The target is an HTH marR-type domain-containing protein from Microbacteriaceae.

Target sequence: MPDTSLATDLRVAVARLSRTLRAQKVDASMTDGQFSALARLHREGAMTLAELSRQDGVTPPSMTKSIAVLVDRGLVSKVDHGDDRRKVLLAATPAGATFVEETRRRRDDWLSPRLTTLTATERRTLAEATEIMRRLAQQ

Starting minibinder sequence: SGRPLTRRQRRLLRRLIRFLRRLARNYGPRDQRAVDDLEQFARNPDVTIEQLREHFRARAGPFPARLFDALLDLLRHQ

Predicted structure:
């Protein structure tokens, strides 16, 4: 059994589905990097630009540019660090949280009708595969 | 009756309306007109945050209205 065939097929299928989901945008001008940063701040809470850059795997200059756009749009705010008065934390604002929630809702609204075309067995298999994919991504 | 916006609040408001205008390009004529009307309404030097909120809520669809409500909360803290 060649595992390379499954690896190829999985990579292609994941890439195609991910691309289609990302196309479901609230704001077409927002880049994937900008949205990723906003979503992480919403999910994980306030953090410094250095922390955010490391977690998203982007350079600090690139993250600085993304954050500047998000701050200009009122989706992210800068707050003072309580113990270190020189550190600035970035946080999603209520508008940023609203933006992330709506984007997720649009992506789910795109996907849900497509899932109804599956049999119960197919949906169960997909749920199991999703758990396996989560484990693979944690490596 | 509320207080007119400060100079700092007006600068922020102009940036936020500019963002709403970009976003409205992805929406239908209702939301595009609502943002155009808001921009013109906001030119009134005596306008209050609550007047802006009610003006847009009456004209925009549910998501743009909810987003603007949340953005106006930022204005109150300026």
């Amino acid at each position: 059994m060649p595992d390379t065939s499954l690896a190829t097929d999985l990579r292609v299928a994941v890439a195609r589905l991910s691309r289609t989901l990302r196309a479901q945008k609230v704001d077409a001008s927002m880049t994937d990097g900008q949205f990723s940063a906003l979503a992480r701040l919403h999910r994980e809470g306030a953090m410094t630009l250095a922390e955010l850059s490391r977690q998203d795997g982007v350079t600090p200059p690139s993250m600085t540019k993304s954050i500047a756009v998000l701050v200009d749009r009122g989706l992210v705010s800068k707050v003072d660090h309580g113990d270190d008065r020189r550190k600035v934390l970035l946080a999603a604002t209520p508008a940023g949280a609203t933006f992330v929630e709506e984007t997720r809702r649009r992506r789910d609204d795109w996907l849900s009708p497509r899932l109804t075309t599956l049999t119960a067995t197919e949906r169960r298999t997909l749920a199991e595969a999703t758990e396996i994919m989560r484990r693979l991504a944690q490596q | 009756s509320g207080r007119p916006l400060t100079r700092r609040q007006r600068r922020l408001l102009r940036r936020l309306i500019r963002f709403l205008r970009r976003l409205a390009r992805n929406y239908g004529p209702r939301d595009q007109r609502a943002v155009d009307d808001l921009e013109q309404f906001a030119r009134n030097p005596d306008v209050t945050i609550e007047q802006l909120r009610e003006h847009f809520r009456a004209r925009a669809g549910p998501f743009p209205a909810r987003l603007f409500d949340a953005l106006l909360d930022l204005l109150r803290h300026q």

All structures and binding outcomes here are computational predictions, and none has been measured.

The first trial pairs L16F with L67A, and the predicted effect on affinity is detrimental. In the starting design, which remains the baseline, binder Leu16 on helix 1 grazes target Asp72, Arg73 and Gly74, while binder Leu67 on helix 4 rests against target Ala95. The variant cannot be placed reliably, so we cannot tell whether added bulk or lost packing is responsible.

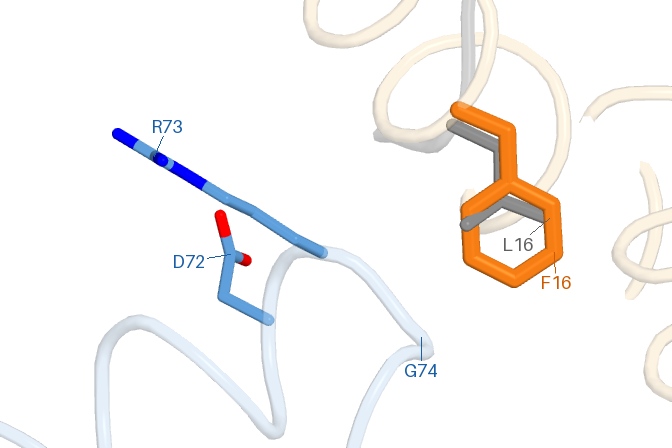
L16F beside target Asp72, Arg73 and Gly74, with the old side chain gray, the new one orange and target residues blue. Each close-up shows one of several predicted models, with close polar atoms joined by dashes; only those that persist from model to model count as bonds in the text.

Let's talk about L23V, on helix 1. It greatly helps predicted binding and becomes the baseline. Leucine only brushes target Val26 and Phe99, whereas valine nestles against Val26. Binder Phe19 gains contact with target Asp27, and binder Asn26 with target Lys25 and Val26, although binder Arg66 loses its salt bridge to target Glu102. The shorter side chain probably lets the helix settle against this target loop.

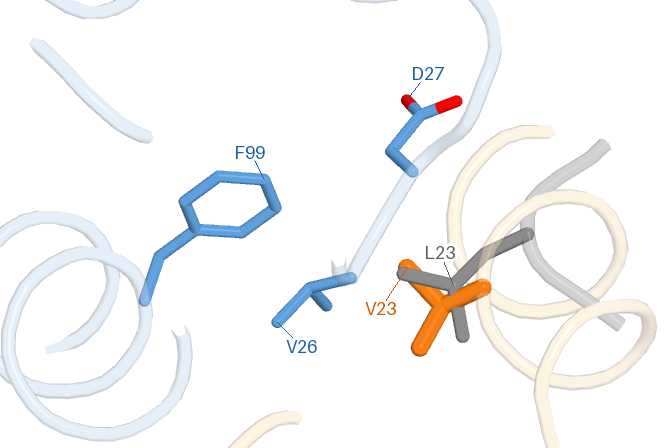
L23V with target Val26, Asp27 and Phe99.

Owing to N26E, the modelled complex weakens sharply, and the mutation is dropped. Binder Asn26, on helix 1, hydrogen-bonds to the backbone of target Lys25 and Val26. Glutamate yields no dependable pose, perhaps because its charge is poorly accommodated so close to the loop's backbone.

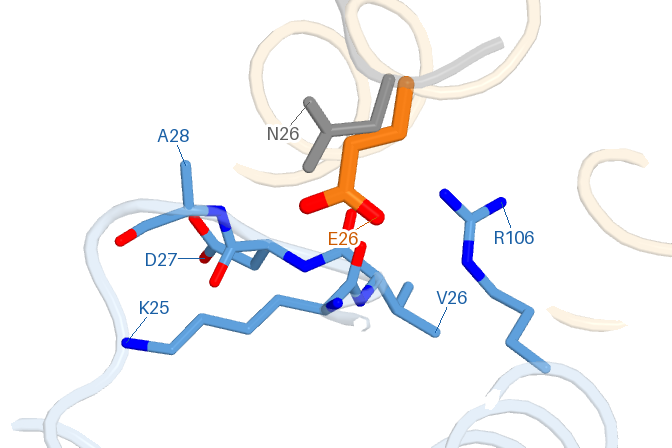
N26E laid onto the baseline pose, near target Lys25, Val26 and Asp27.

Variant R22S, also on helix 1, is predicted to be affinity-enhancing and is carried forward. Arginine forms a salt bridge with target Asp27 and a hydrogen bond with Ser29, but sits near the target's positive Arg73. Serine hydrogen-bonds to both Asp27 and Ser29, plausibly keeping the attachment without the repulsion. Binder Val23 also replaces Phe19 in touching target Asp27.

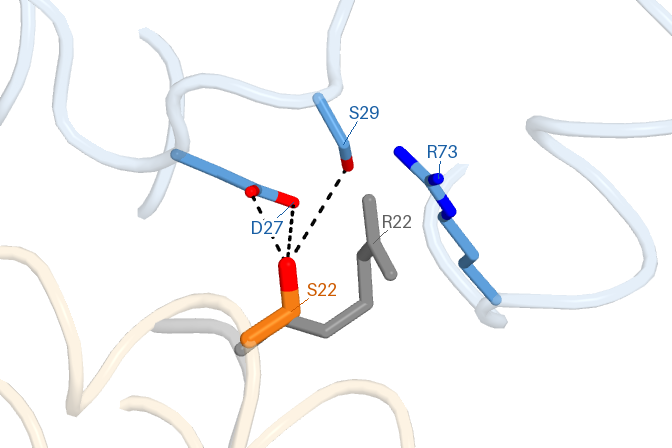
R22S with target Asp27, Ser29 and Arg73.

If V23Y and N26R are applied together, binding is expected to go down steeply, so the baseline stands. Binder Val23 and Asn26 both hold the loop around target Val26, and their larger replacements leave no credible bound arrangement. Crowding is a reasonable guess, but this trial cannot separate the two mutations.

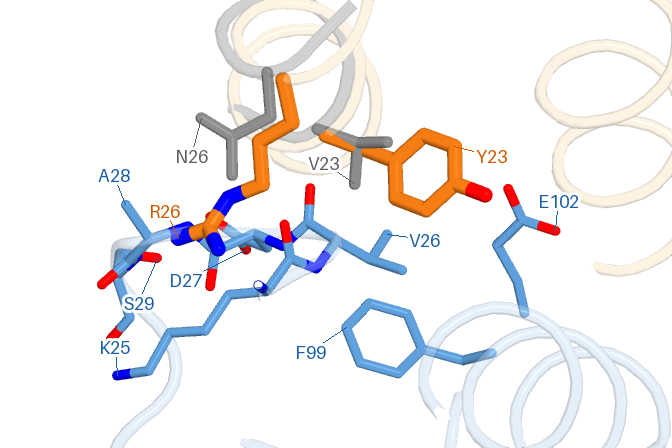
V23Y and N26R laid onto the baseline pose, near target Lys25 through Ser29.

What happens to predicted binding with R15K and F63Y is that it falls a long way, and neither is kept. On helix 1, binder Arg15 forms a salt bridge with target Asp72, whereas lysine finds no lasting partner. On helix 4, binder Phe63 lies against target Val26, Thr98, Phe99 and Glu102, whereas tyrosine touches target Ala92 and hydrogen-bonds to its backbone. Several contacts with the target loop also vanish, suggesting that the whole binder shifts. Either mutation could be responsible.

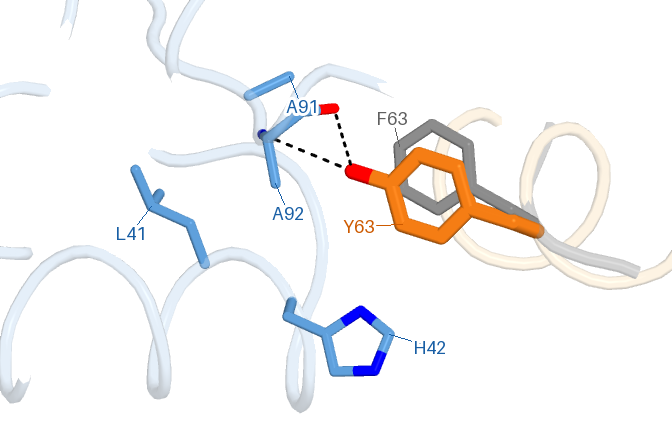
F63Y with the old binder laid onto the new pose, near target Leu41, His42, Ala91 and Ala92.

For H77E, essentially no effect on affinity is expected, and the baseline is unchanged. Neither histidine nor glutamate at this helix 4 position keeps hold of the target, which probably explains why the added charge matters so little.

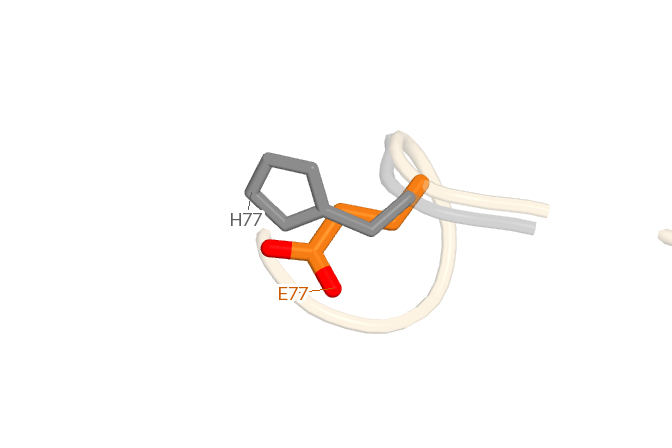
H77E, with no target residue close enough to draw.

Let's return to N26E, now on the baseline containing Ser22. It again badly hurts predicted binding and is set aside. Replacing the asparagine that bonds to the backbone of target Lys25 and Val26 once more leaves the pose uncertain, so the nearby serine does not compensate.

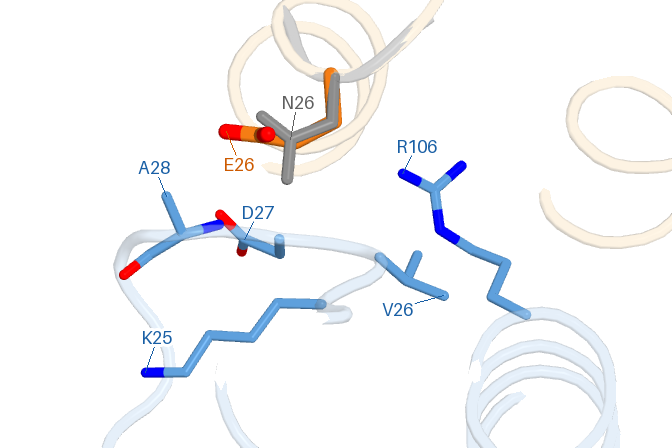
N26E laid onto the baseline pose, beside target Lys25 through Ala28 and Arg106.

Owing to L74W and H77E, the modelled complex strengthens, and both mutations join the baseline. On helix 4, binder Trp74 lies against target Gly74 as leucine did, while binder Glu77 still has no stable contact. Since H77E alone is neutral, tryptophan is the likely contributor. A broad ring may cover the exposed backbone of glycine better, though the unchanged contact partner does not establish that.

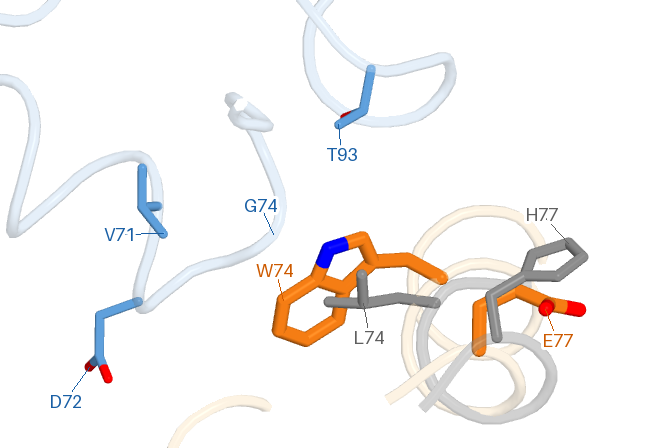
L74W and H77E with target Val71, Asp72, Gly74 and Thr93.

Variant L71F is computed to be affinity-lowering and is not retained. Binder Leu71, on helix 4, sits against target Gly74 and Ala95. Phenylalanine additionally reaches target Leu75, and binder Arg66 regains its salt bridge with target Glu102, but binder Trp74 comes off target Gly74. The larger ring may displace its neighbor at a cost the new contacts cannot repay.

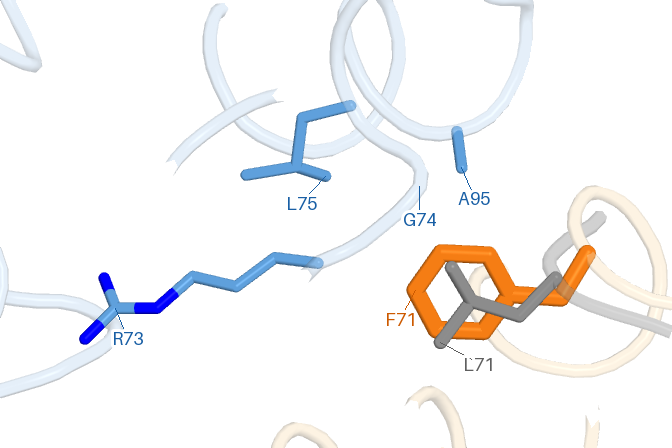
L71F with target Arg73, Gly74, Leu75 and Ala95.

If F63H is applied to the binder, predicted binding drops sharply, so phenylalanine stays. Histidine gives up target Val26 and Thr98, instead touching and hydrogen-bonding to target Glu102 and Arg105. Although binder Leu67 picks up target Thr98, these polar bonds appear to be a poor exchange for burying a nonpolar ring.

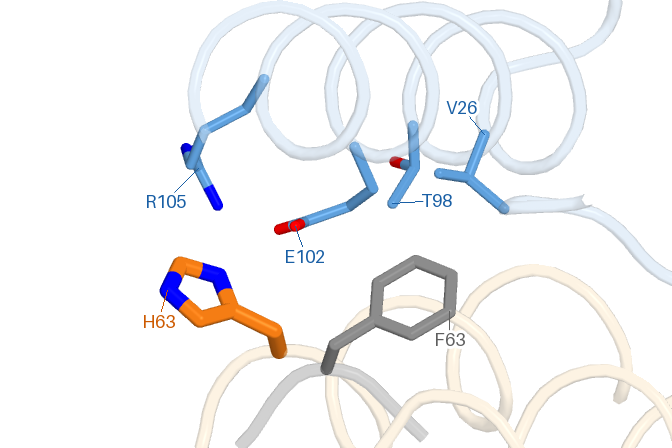
F63H with target Val26, Thr98, Glu102 and Arg105.

What happens to computed binding with R66K is that it roughly stays put, as does the baseline. Binder Arg66, on helix 4, only skims target Thr98 and Glu102. Lysine keeps the positive charge and leans on Thr98, a contact that seems to add little.

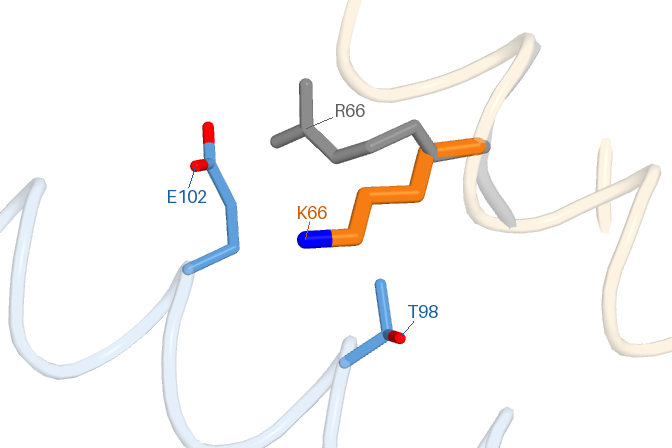
R66K with target Thr98 and Glu102.

The predicted effect of V23Y alone is strongly detrimental, and valine remains. Binder Val23 fits against target Val26 and Asp27, while the tyrosine variant has no reliable placement. Given that leucine also fares much worse than valine, space here appears tight. This mutation could by itself account for the earlier result with N26R.

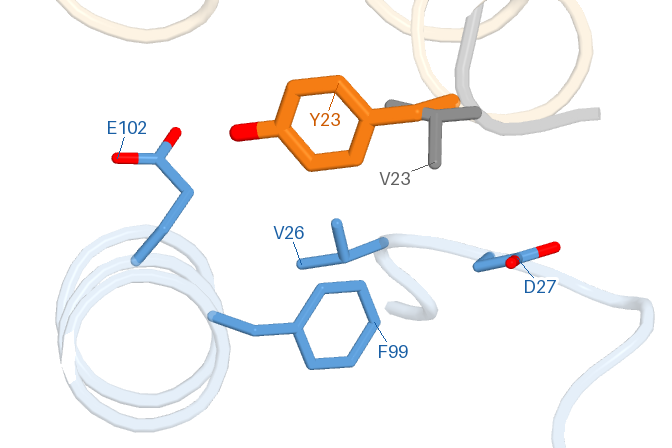
V23Y with target Val26, Asp27, Phe99 and Glu102.

Let's talk about N26M. It hardly changes predicted binding and is not adopted. Methionine gives up asparagine's hydrogen bonds to the loop but lies along target Lys25, Val26 and Asp27, and its backbone hydrogen-bonds to target Arg106. Binder Phe63 also gains target Phe99. Packing by a flexible, neutral side chain can apparently stand in for the lost bonds.

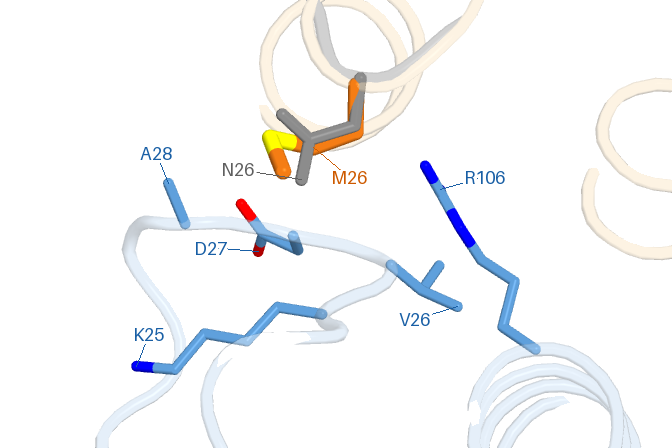
N26M with target Lys25, Val26, Asp27 and Arg106.

With L67F, the modelled complex stays about as strong as before, and the baseline keeps leucine. Binder Leu67 touches target Ala95, and phenylalanine extends this to target Leu75, Thr98 and Phe99. The contacts do not explain why the wider reach brings no gain.

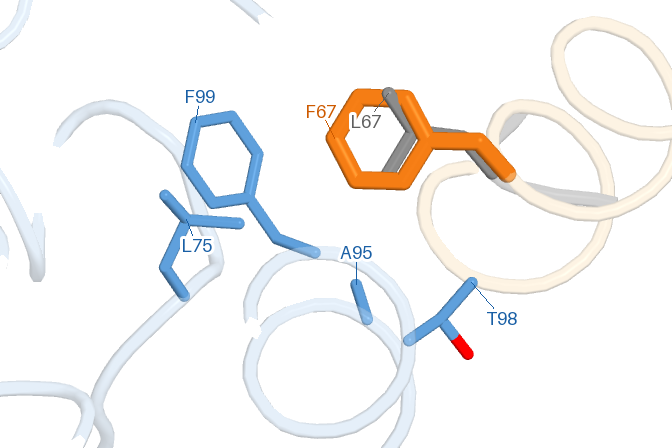
L67F with target Leu75, Ala95, Thr98 and Phe99.

The variant combining F63H and L71F is predicted to be strongly affinity-lowering and is discarded. It alters both the ring against target Val26, Thr98 and Glu102 and the leucine against target Gly74 and Ala95. No trustworthy pose emerges, consistent with each mutation being unfavorable alone.

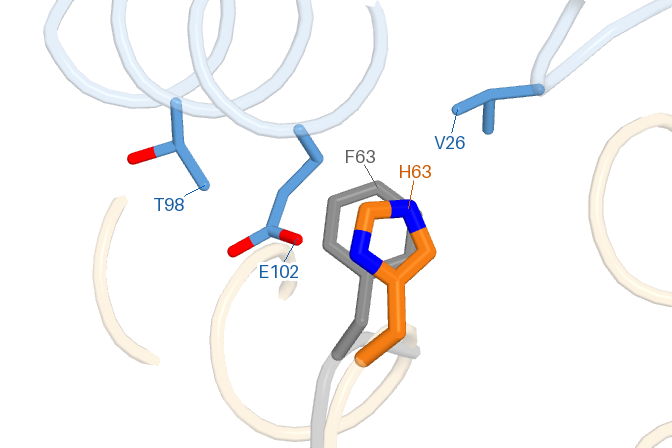
F63H with target Val26, Thr98 and Glu102.

If N26W is applied, binding is expected to go down greatly, so asparagine is kept. Tryptophan touches target Val26 and Ala28 but loses the hydrogen bonds to the loop's backbone. Methionine tolerates that same loss, so the difficulty may be that a bulky, rigid ring cannot follow the loop as closely.

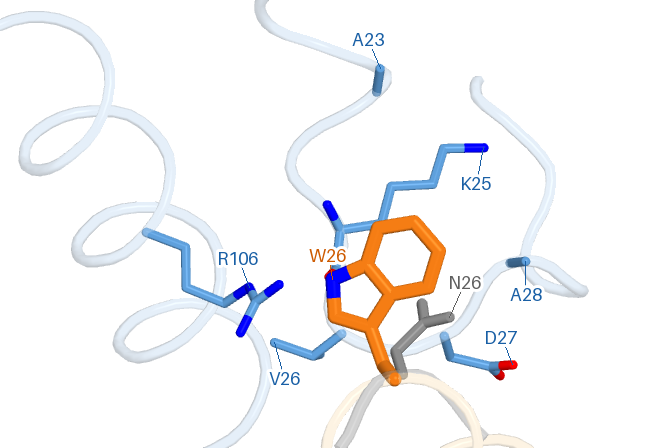
N26W with target Lys25, Val26, Asp27 and Ala28.

The best design of the series carries R22S, L23V, L74W and H77E. It ranks far above the start in predicted binding, and its interface is modelled with confidence.

Final sequence: SGRPLTRRQRRLLRRLIRFLRSVARNYGPRDQRAVDDLEQFARNPDVTIEQLREHFRARAGPFPARLFDALLDWLREQ

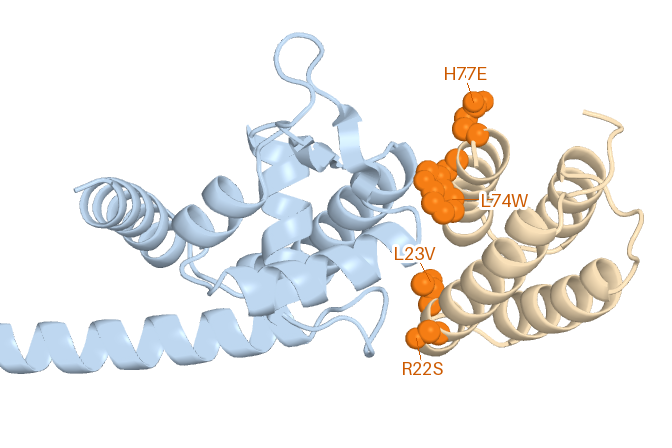
The final complex, with the target pale blue, the binder pale orange and side chains that differ from the start as orange spheres.

The predictions favor a binder whose helix 1 meets the target loop from Lys25 to Ser29 with compact, uncharged side chains. Binder Ser22 hydrogen-bonds to target Asp27 and Ser29, binder Val23 fits against target Val26 and Asp27, and binder Asn26 bonds to the loop's backbone, with methionine a comparable alternative. Around them, binder Arg15 pairs with target Asp72, binder Leu16 and Phe19 lie against target Arg73, and binder Tyr27 hydrogen-bonds to target Glu102.

On helix 4, they favor nonpolar side chains: phenylalanine at 63 against target Val26, Thr98 and Glu102, leucine or phenylalanine at 67 and alanine at 70 against target Ala95, and leucine at 71 and probably tryptophan at 74 over target Gly74. Binder positions 66 and 77 tolerate the substitutions tried. The predictions argue against arginine at 22, larger side chains at 23, glutamate or tryptophan at 26, histidine at 63 and phenylalanine at 71.